The target is FlbT, a repressor of flagellar biosynthesis from Alphaproteobacteria. The site is a mostly helical surface with adjoining loops, where hydrophobic side chains lie among charged, largely acidic ones.

Target sequence: MPLKINVKPGEKFVVNGAVMVAGKKGASLVLQNEATILLGKDIMQEEDANTPAKRIYFTILLMYLDQDESDQYRNTFLELVESFLEATTFKEVRMTLLNIVQDVNEKRFYRALKTCKALMNYESEILKIGTPAAVGS

Starting antibody Fv: VH: QVQLVQSGAEVRKPGASVKVSCKASGDSFNYYFISWVRQAPGQGLEWMGSILAKIDMKAYAQKFQGRVTITADESTSTAYMELSSLRSEDTAIYYCAREPPAMWYLDSWGKGTLVTVSS VL: DIQMTQSPSTLSASIGDRVTITCRASEGISYYLAWYQQKPGKAPKLLIYKASTLQSGAPSRFSGSGSGTDFTLTISSLQPDDFATYYCQQLQEKPTTFGGGTKLEIK

Backbone model:
Amino acid sequence: MPLKINVKPGEKFVVNGAVMVAGKKGASLVLQNEATILLGKDIMQEEDANTPAKRIYFTILLMYLDQDESDQYRNTFLELVESFLEATTFKEVRMTLLNIVQDVNEKRFYRALKTCKALMNYESEILKIGTPAAVGS
Amino acid sequence: QVQLVQSGAEVRKPGASVKVSCKASGDSFNYYFISWVRQAPGQGLEWMGSILAKIDMKAYAQKFQGRVTITADESTSTAYMELSSLRSEDTAIYYCAREPPAMWYLDSWGKGTLVTVSS
Amino acid sequence: DIQMTQSPSTLSASIGDRVTITCRASEGISYYLAWYQQKPGKAPKLLIYKASTLQSGAPSRFSGSGSGTDFTLTISSLQPDDFATYYCQQLQEKPTTFGGGTKLEIK
Repeated sequence: MPLKINVKPGEKFVVNGAVMVAGKKGASLVLQNEATILLGKDIMQEEDANTPAKRIYFTILLMYLDQDESDQYRNTFLELVESFLEATTFKEVRMTLLNIVQDVNEKRFYRALKTCKALMNYESEILKIGTPAAVGS
Repeated sequence: QVQLVQSGAEVRKPGASVKVSCKASGDSFNYYFISWVRQAPGQGLEWMGSILAKIDMKAYAQKFQGRVTITADESTSTAYMELSSLRSEDTAIYYCAREPPAMWYLDSWGKGTLVTVSS
Repeated sequence: DIQMTQSPSTLSASIGDRVTITCRASEGISYYLAWYQQKPGKAPKLLIYKASTLQSGAPSRFSGSGSGTDFTLTISSLQPDDFATYYCQQLQEKPTTFGGGTKLEIK
């Protein structure tokens, strides 16, 4: 029920859409209620956005971190999604992408990020077997 | 429509530091990464790092990690690149450029700042 | 790091010629590739991104093609303003890396 959060000095984290930076001593927090949370690895760095799915995730992350001006990232997001759709014919993956687009359009960025992790997991599994492009249905 | 205005040429001795500025005009500074790319005389282009000022999100090429510091000032729409422990091999033109997030291409460039490192 | 090999390093051509410049990546980069034009004493200028998308304001005589590891920049009918050095850039991973350049000269 309560969630304990420990963050290192200077580390960014997000609780319920509020972007926070830990002070010089770091922070130890207990969340008494359920909250939407991005910690550590969930806050992808630009240099780590090096696969098609990770680029989509990273763009949604920027929208979430800068929600008042999220529309500024919309064209980049749509271009990345179109490129991914062109590379895959798997119906389940295409439906996942369409669900992500719907969530982004409705500014449900946290849910879009969670769904995009599933897309990243699919992509990771394809890369493990040495088949970088998704094919067939 | 965006213009990136860079600071003037610099001369430094080995071991010193240099700080180059890049002021954006026209479009919003906060929605794009400002990237830094250098070009040694007669050589190609080398990406150094980038910053998205609004959320203070930075990236550095591993080659320059520990020697380069990239910062930004939202109030003046200015990005800065500081390179320390200068060597003669750091003599180059240093460009700033605008980078759409996640796409990494550089759609607008400053005119460059020549940094000369000599004894 | 992904290495980008450009060829030729120098190309002589006449006005009106069809010119082809190639770029090869050391690993697959899908279509995450950009092309730049640089004139002496000037900064590079973006021509093409995503391998084949022409940048706004770039002349329509420029086109890009390719995916994976092999990419081509084509100038359909060479104009006087096109004599410059051209660079490709891979956008698949950081550090993003550039080809060695192709200097296009008047013949």

Residues are numbered sequentially along each chain, not by an antibody scheme. All structures and statements about binding here come from computation, not from experiment. Each variant is built on and compared with the incumbent, the best design so far.

## Variant 1

With heavy-chain D56W and W104K, predicted binding is far weaker than for the starting design. Heavy-chain Trp104, in CDR-H3, originally packs against and hydrogen-bonds to target Glu46, whereas Asp56, in CDR-H2, only grazes target Lys12. The variant has no reliable pose. Losing the indole is a plausible cause, but the bulk added at position 56 may also matter.

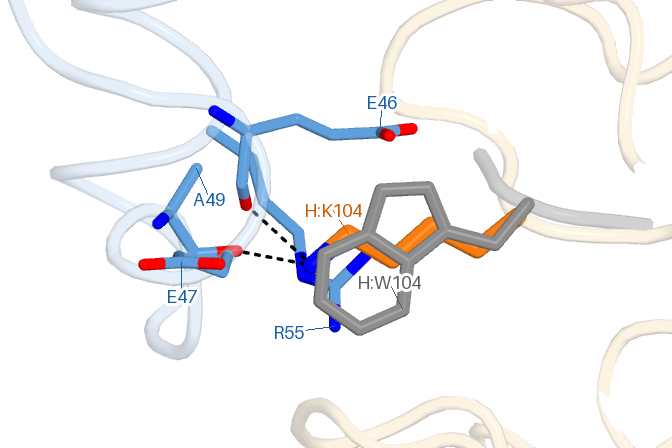
Heavy-chain W104K, with the old side chain in gray, the new one in orange, and target Glu46, Glu47, Ala49 and Arg55 in blue. These views use one predicted model apiece and draw its polar contacts as dashes; only those that persist from model to model count as bonds in the text.

## Variant 2

Heavy-chain Y31N, in CDR-H1, ranks far lower. The tyrosine rests against target Glu69 and Gln72, and with asparagine the complex cannot be modelled confidently. A short amide probably cannot replace the ring's packing surface.

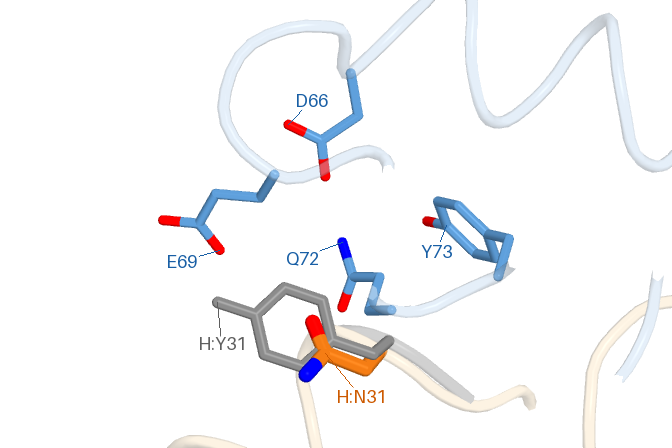
Heavy-chain Y31N beside target Asp66, Glu69, Gln72 and Tyr73.

## Variant 3

Pairing heavy-chain L52V with light-chain Y31V gives much lower predicted affinity. In the incumbent, the CDR-H2 leucine lies against target Leu62 and the CDR-L1 tyrosine against target Ser83. Valine may be too short for either contact, but no dependable pose emerges and the two effects cannot be separated.

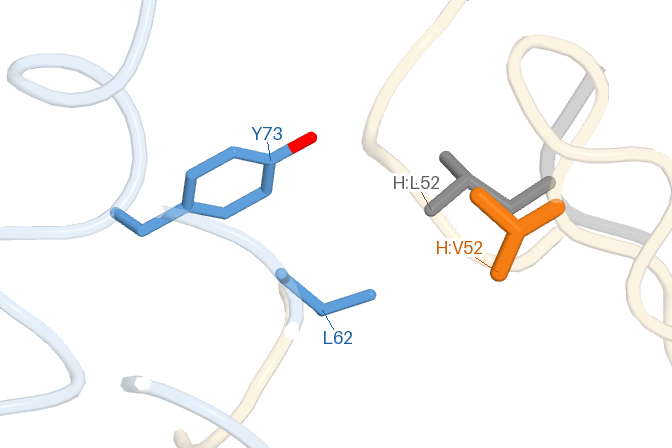
Heavy-chain L52V, superposed on the incumbent's pose, with target Leu62 and Tyr73.

## Variant 4

Predicted binding is far weaker with heavy-chain L52I alone. Isoleucine matches leucine in size and hydrophobicity, yet the binder is no longer placed with confidence. The contact with target Leu62 therefore seems to depend on shape, and branching at the β-carbon, which valine shares, may fit poorly.

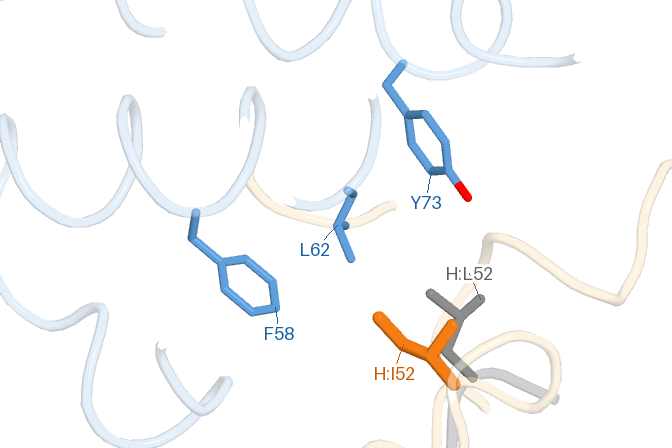
Heavy-chain L52I, superposed on the incumbent's pose, with target Phe58, Leu62 and Tyr73.

## Variant 5

Heavy-chain Y31H ranks higher and becomes the incumbent. Histidine keeps the packing against target Glu69 and Gln72, extends it to Tyr73, and adds hydrogen bonds to target Asp66 and Glu69. Imidazole offers both a flat ring and nitrogens that can donate to carboxylates. Given the asparagine result, this combination appears to matter more than polarity alone.

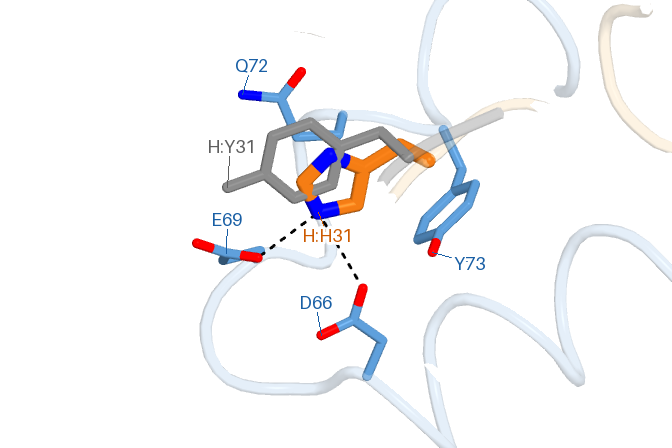
Heavy-chain Y31H beside target Asp66, Glu69, Gln72 and Tyr73.

## Variant 6

Heavy-chain P100V and M103L, both in CDR-H3, make predicted binding far stronger, and both are carried forward. Valine, like proline, only brushes target Thr76, and leucine covers target Thr76 and Leu80 as methionine does. These contacts do not explain the gain. Valine may relax the loop backbone, or the less flexible leucine may pack more economically, but neither can be credited alone.

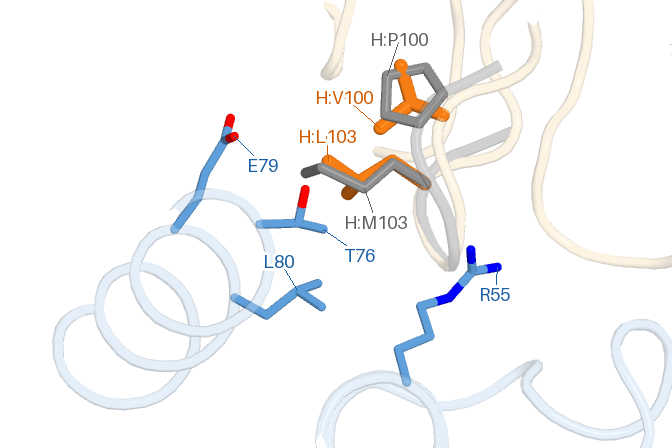
Heavy-chain M103L and P100V with target Arg55, Thr76, Glu79 and Leu80.

## Variant 7

Predicted affinity is lower with light-chain Y32T and L91A. Threonine in CDR-L1 loses the tyrosine's packing against target Arg55, while alanine in CDR-L3 retains the backbone hydrogen bond to that arginine. Heavy-chain contacts also lapse: the His31 hydrogen bond to target Glu69, the Lys54 salt bridge to target Asp66 and the Trp104 packing on target Asn50. Removing the ring beside the arginine is a likely contributor, though it is not tested alone.

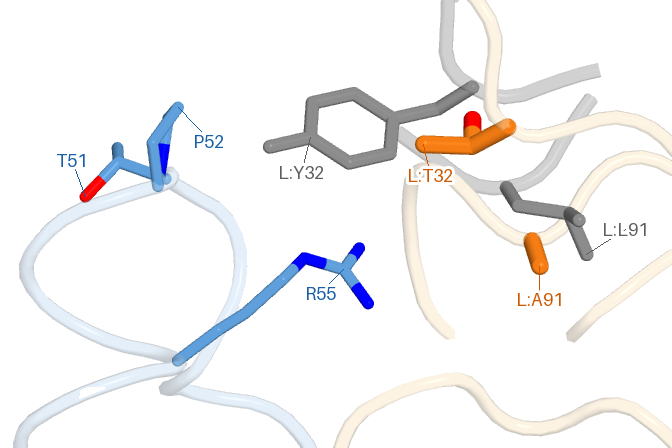
Light-chain L91A and Y32T with target Thr51, Pro52 and Arg55.

## Variant 8

The heavy-chain reversion V100P, combined with light-chain Y31K, ranks far lower. Their faint contacts, with target Thr76 and Ser83 respectively, disappear. Heavy-chain Leu103 gains packing on target Glu79, but heavy-chain Trp104 and light-chain Lys94 stop packing on target Asn50 and Glu46. The result would fit a role for valine in shaping the loop, although the new lysine could equally be responsible.

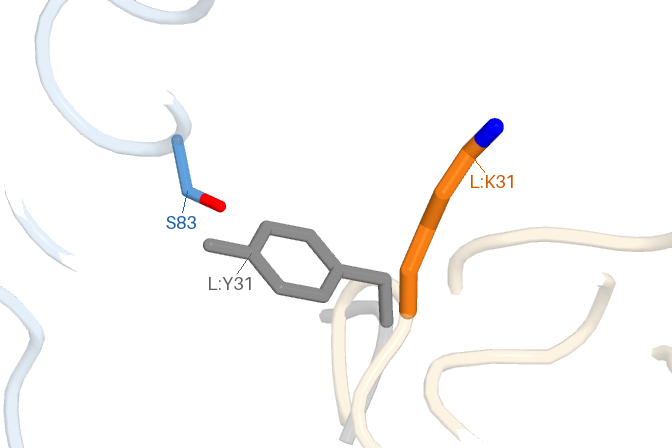
Light-chain Y31K with target Ser83.

## Variant 9

Heavy-chain N30R and K58R leave predicted affinity about the same and are not retained. Before and after, position 30 in CDR-H1 only skims target Tyr73, and position 58 in CDR-H2 only skims target Glu47. Both seem too peripheral for arginine to exploit the site's acidity.

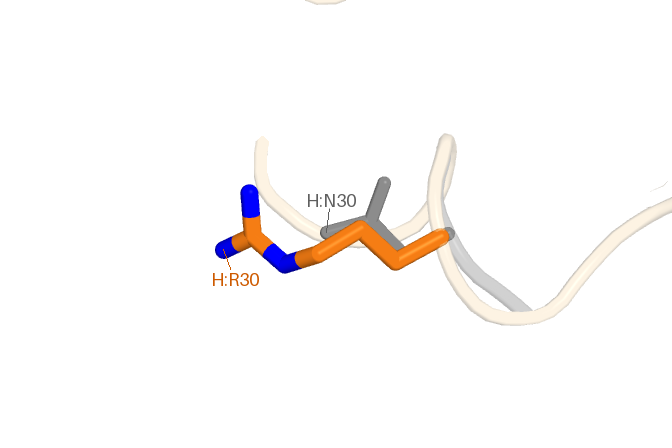
Heavy-chain N30R, with no target residue near enough to be drawn.

## Variant 10

With heavy-chain I55F, in CDR-H2, the design ranks level with the incumbent, which stays. Phenylalanine keeps the contact with target Leu65, reaches target Asp66 and makes a backbone hydrogen bond to target Lys12. Heavy-chain Met57 also meets target Leu62. These gains may be offset in the light chain, where Lys50 and Lys94 lose their packing on target Glu79 and Glu46.

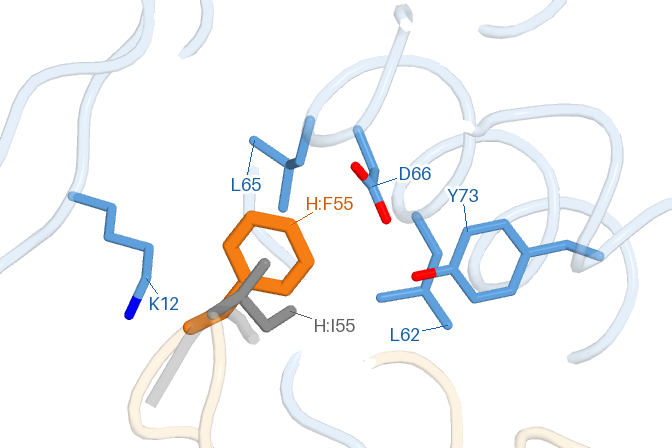
Heavy-chain I55F among target Lys12, Leu62, Leu65, Asp66 and Tyr73.

## Variant 11

Light-chain L91K weakens predicted binding. Its backbone hydrogen bond to target Arg55 survives, but the new charge finds no partner. Heavy-chain Ala102 and Trp104 gain hydrogen bonds to target Glu46 while heavy-chain Ser50 loses its own. Heavy-chain Trp104 and light-chain Lys50 also stop packing on target Asn50 and Glu79. Leucine may thus act indirectly, by supporting neighbouring loops.

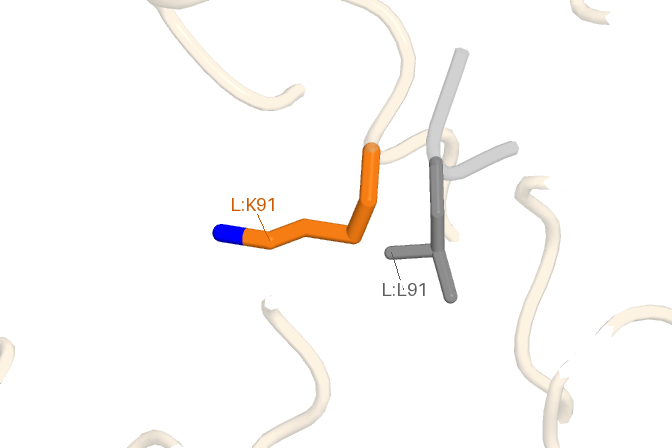
Light-chain L91K, with no target residue close enough to show.

## Variant 12

Heavy-chain W104T with light-chain Q92E yields far lower predicted affinity. The incumbent's tryptophan spans target Glu46, Ala49 and Asn50, whereas threonine scarcely reaches Glu46. Light-chain position 92 trades a hydrogen bond to the backbone of target Asn50 for one from its own backbone to target Arg55, and light-chain Lys94 loses packing on target Glu46. Both variants lacking the indole fare badly, suggesting that it matters, but a new carboxylate near this acidic patch could also hurt.

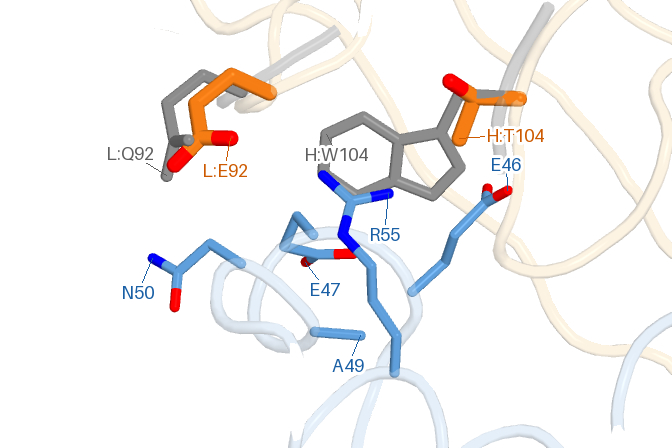
Heavy-chain W104T and light-chain Q92E with target Glu46, Glu47, Ala49, Asn50 and Arg55.

## Variant 13

Together, heavy-chain E99V and A102K rank far lower. The first removes a CDR-H3 negative charge close to target Glu46, which in principle should help. The second puts a long cation where alanine nestles against target Arg55 and hydrogen-bonds to it through the backbone. Crowding and repulsion there are plausible, but there is no trustworthy pose and neither substitution is isolated.

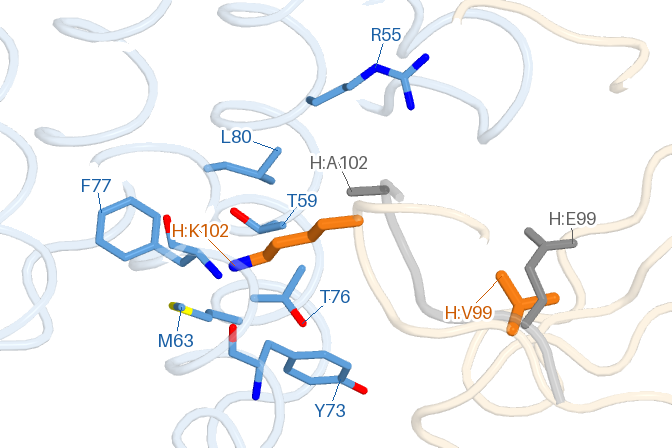
Heavy-chain A102K and E99V, superposed on the incumbent's pose, with target residues including Arg55, Thr59, Tyr73 and Thr76.

## Variant 14

Predicted binding is weaker for heavy-chain F33Y, in CDR-H1. The ring still sits against target Glu46 and Phe58, and heavy-chain Asp56 gains a backbone hydrogen bond to target Lys12. However, heavy-chain Lys54 loses its salt bridge to target Asp66, and heavy-chain Trp104 its packing on target Asn50. Accommodating the hydroxyl may shift the surrounding loops.

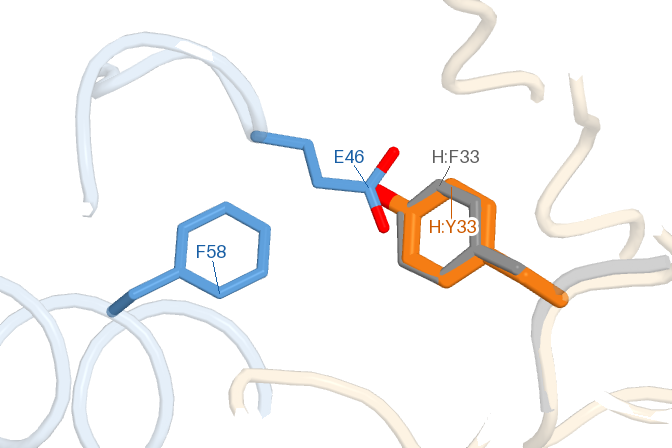
Heavy-chain F33Y with target Glu46 and Phe58.

## Variant 15

Heavy-chain F33I plus L103H lowers predicted affinity. Isoleucine keeps the contact with target Glu46 but not Phe58. Histidine retains target Thr76 and Leu80 and adds a hydrogen bond to Glu79, while heavy-chain His31, Ile55 and Asp56 gain contacts with target Tyr73, Val19 and Lys12, respectively. Lost aromatic packing, a polar ring beside target Leu80, or both may outweigh these additions.

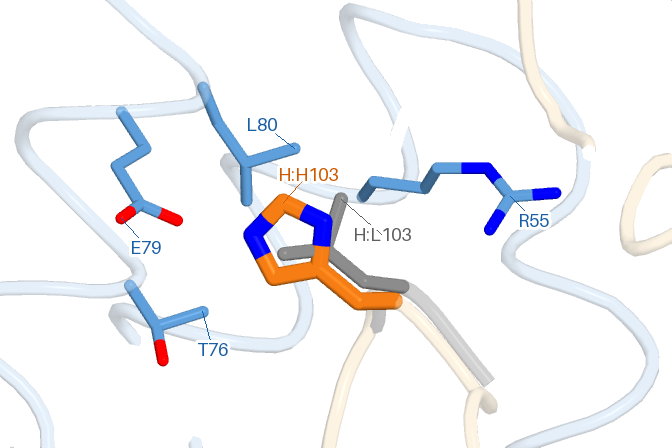
Heavy-chain L103H with target Arg55, Thr76, Glu79 and Leu80.

## Variant 16

Heavy-chain L103V leaves predicted binding essentially unchanged, so leucine stays. Valine still covers target Thr76 and Leu80, and heavy-chain Trp104 gains packing on target Arg55. This patch apparently accepts either branched aliphatic side chain.

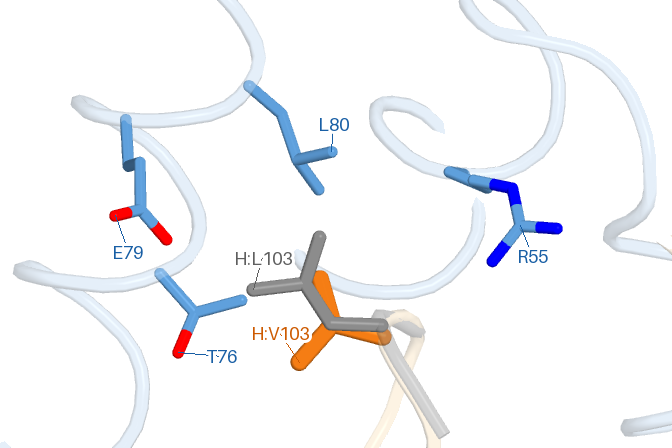
Heavy-chain L103V with target Arg55, Thr76, Glu79 and Leu80.

## Final design and site preferences

Variant 6 is the best overall, carrying heavy-chain Y31H, P100V and M103L. It ranks far higher than the starting design, and its interface is predicted with confidence.

Final sequence: VH: QVQLVQSGAEVRKPGASVKVSCKASGDSFNHYFISWVRQAPGQGLEWMGSILAKIDMKAYAQKFQGRVTITADESTSTAYMELSSLRSEDTAIYYCAREVPALWYLDSWGKGTLVTVSS VL: DIQMTQSPSTLSASIGDRVTITCRASEGISYYLAWYQQKPGKAPKLLIYKASTLQSGAPSRFSGSGSGTDFTLTISSLQPDDFATYYCQQLQEKPTTFGGGTKLEIK

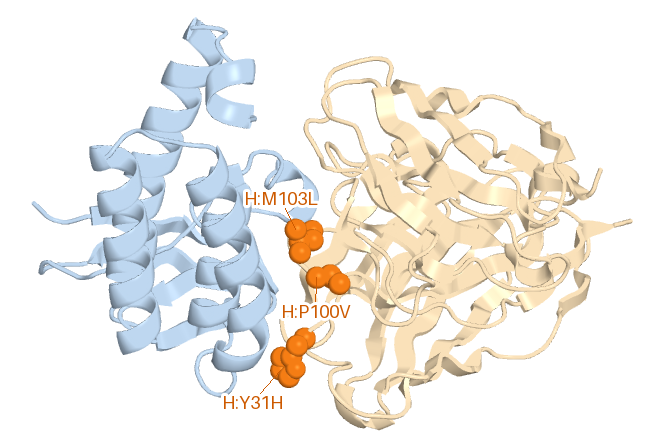
The final complex, with the target in pale blue, the binder in pale orange and the side chains that differ from the start as orange spheres.

The predictions favor closely fitted hydrophobic contacts from the heavy chain: Phe33 on target Phe58, Leu52 and Pro101 on target Leu62, and leucine or valine at position 103 on target Thr76 and Leu80, alongside heavy-chain Val100. For the acidic residues, they favor hydrogen-bond donors and cations in direct contact. Heavy-chain His31 engages target Asp66 and Glu69, while heavy-chain Lys54 and light-chain Lys50 and Lys94 form salt bridges to target Asp66, Glu79 and Glu46, respectively. Heavy-chain Trp104 lays a broad ring across target Glu46, Ala49 and Asn50. Target Arg55 is held by the small heavy-chain Ala102, the ring of light-chain Tyr32 and the backbone of light-chain Leu91.

Single substitutions argue against asparagine at heavy-chain 31, tyrosine at heavy-chain 33, isoleucine at heavy-chain 52 and lysine at light-chain 91. With less certainty, because the evidence comes from pairs, the predictions also favor keeping the rings at heavy-chain 104 and light-chain 32 and avoiding a bulky positive side chain beside target Arg55.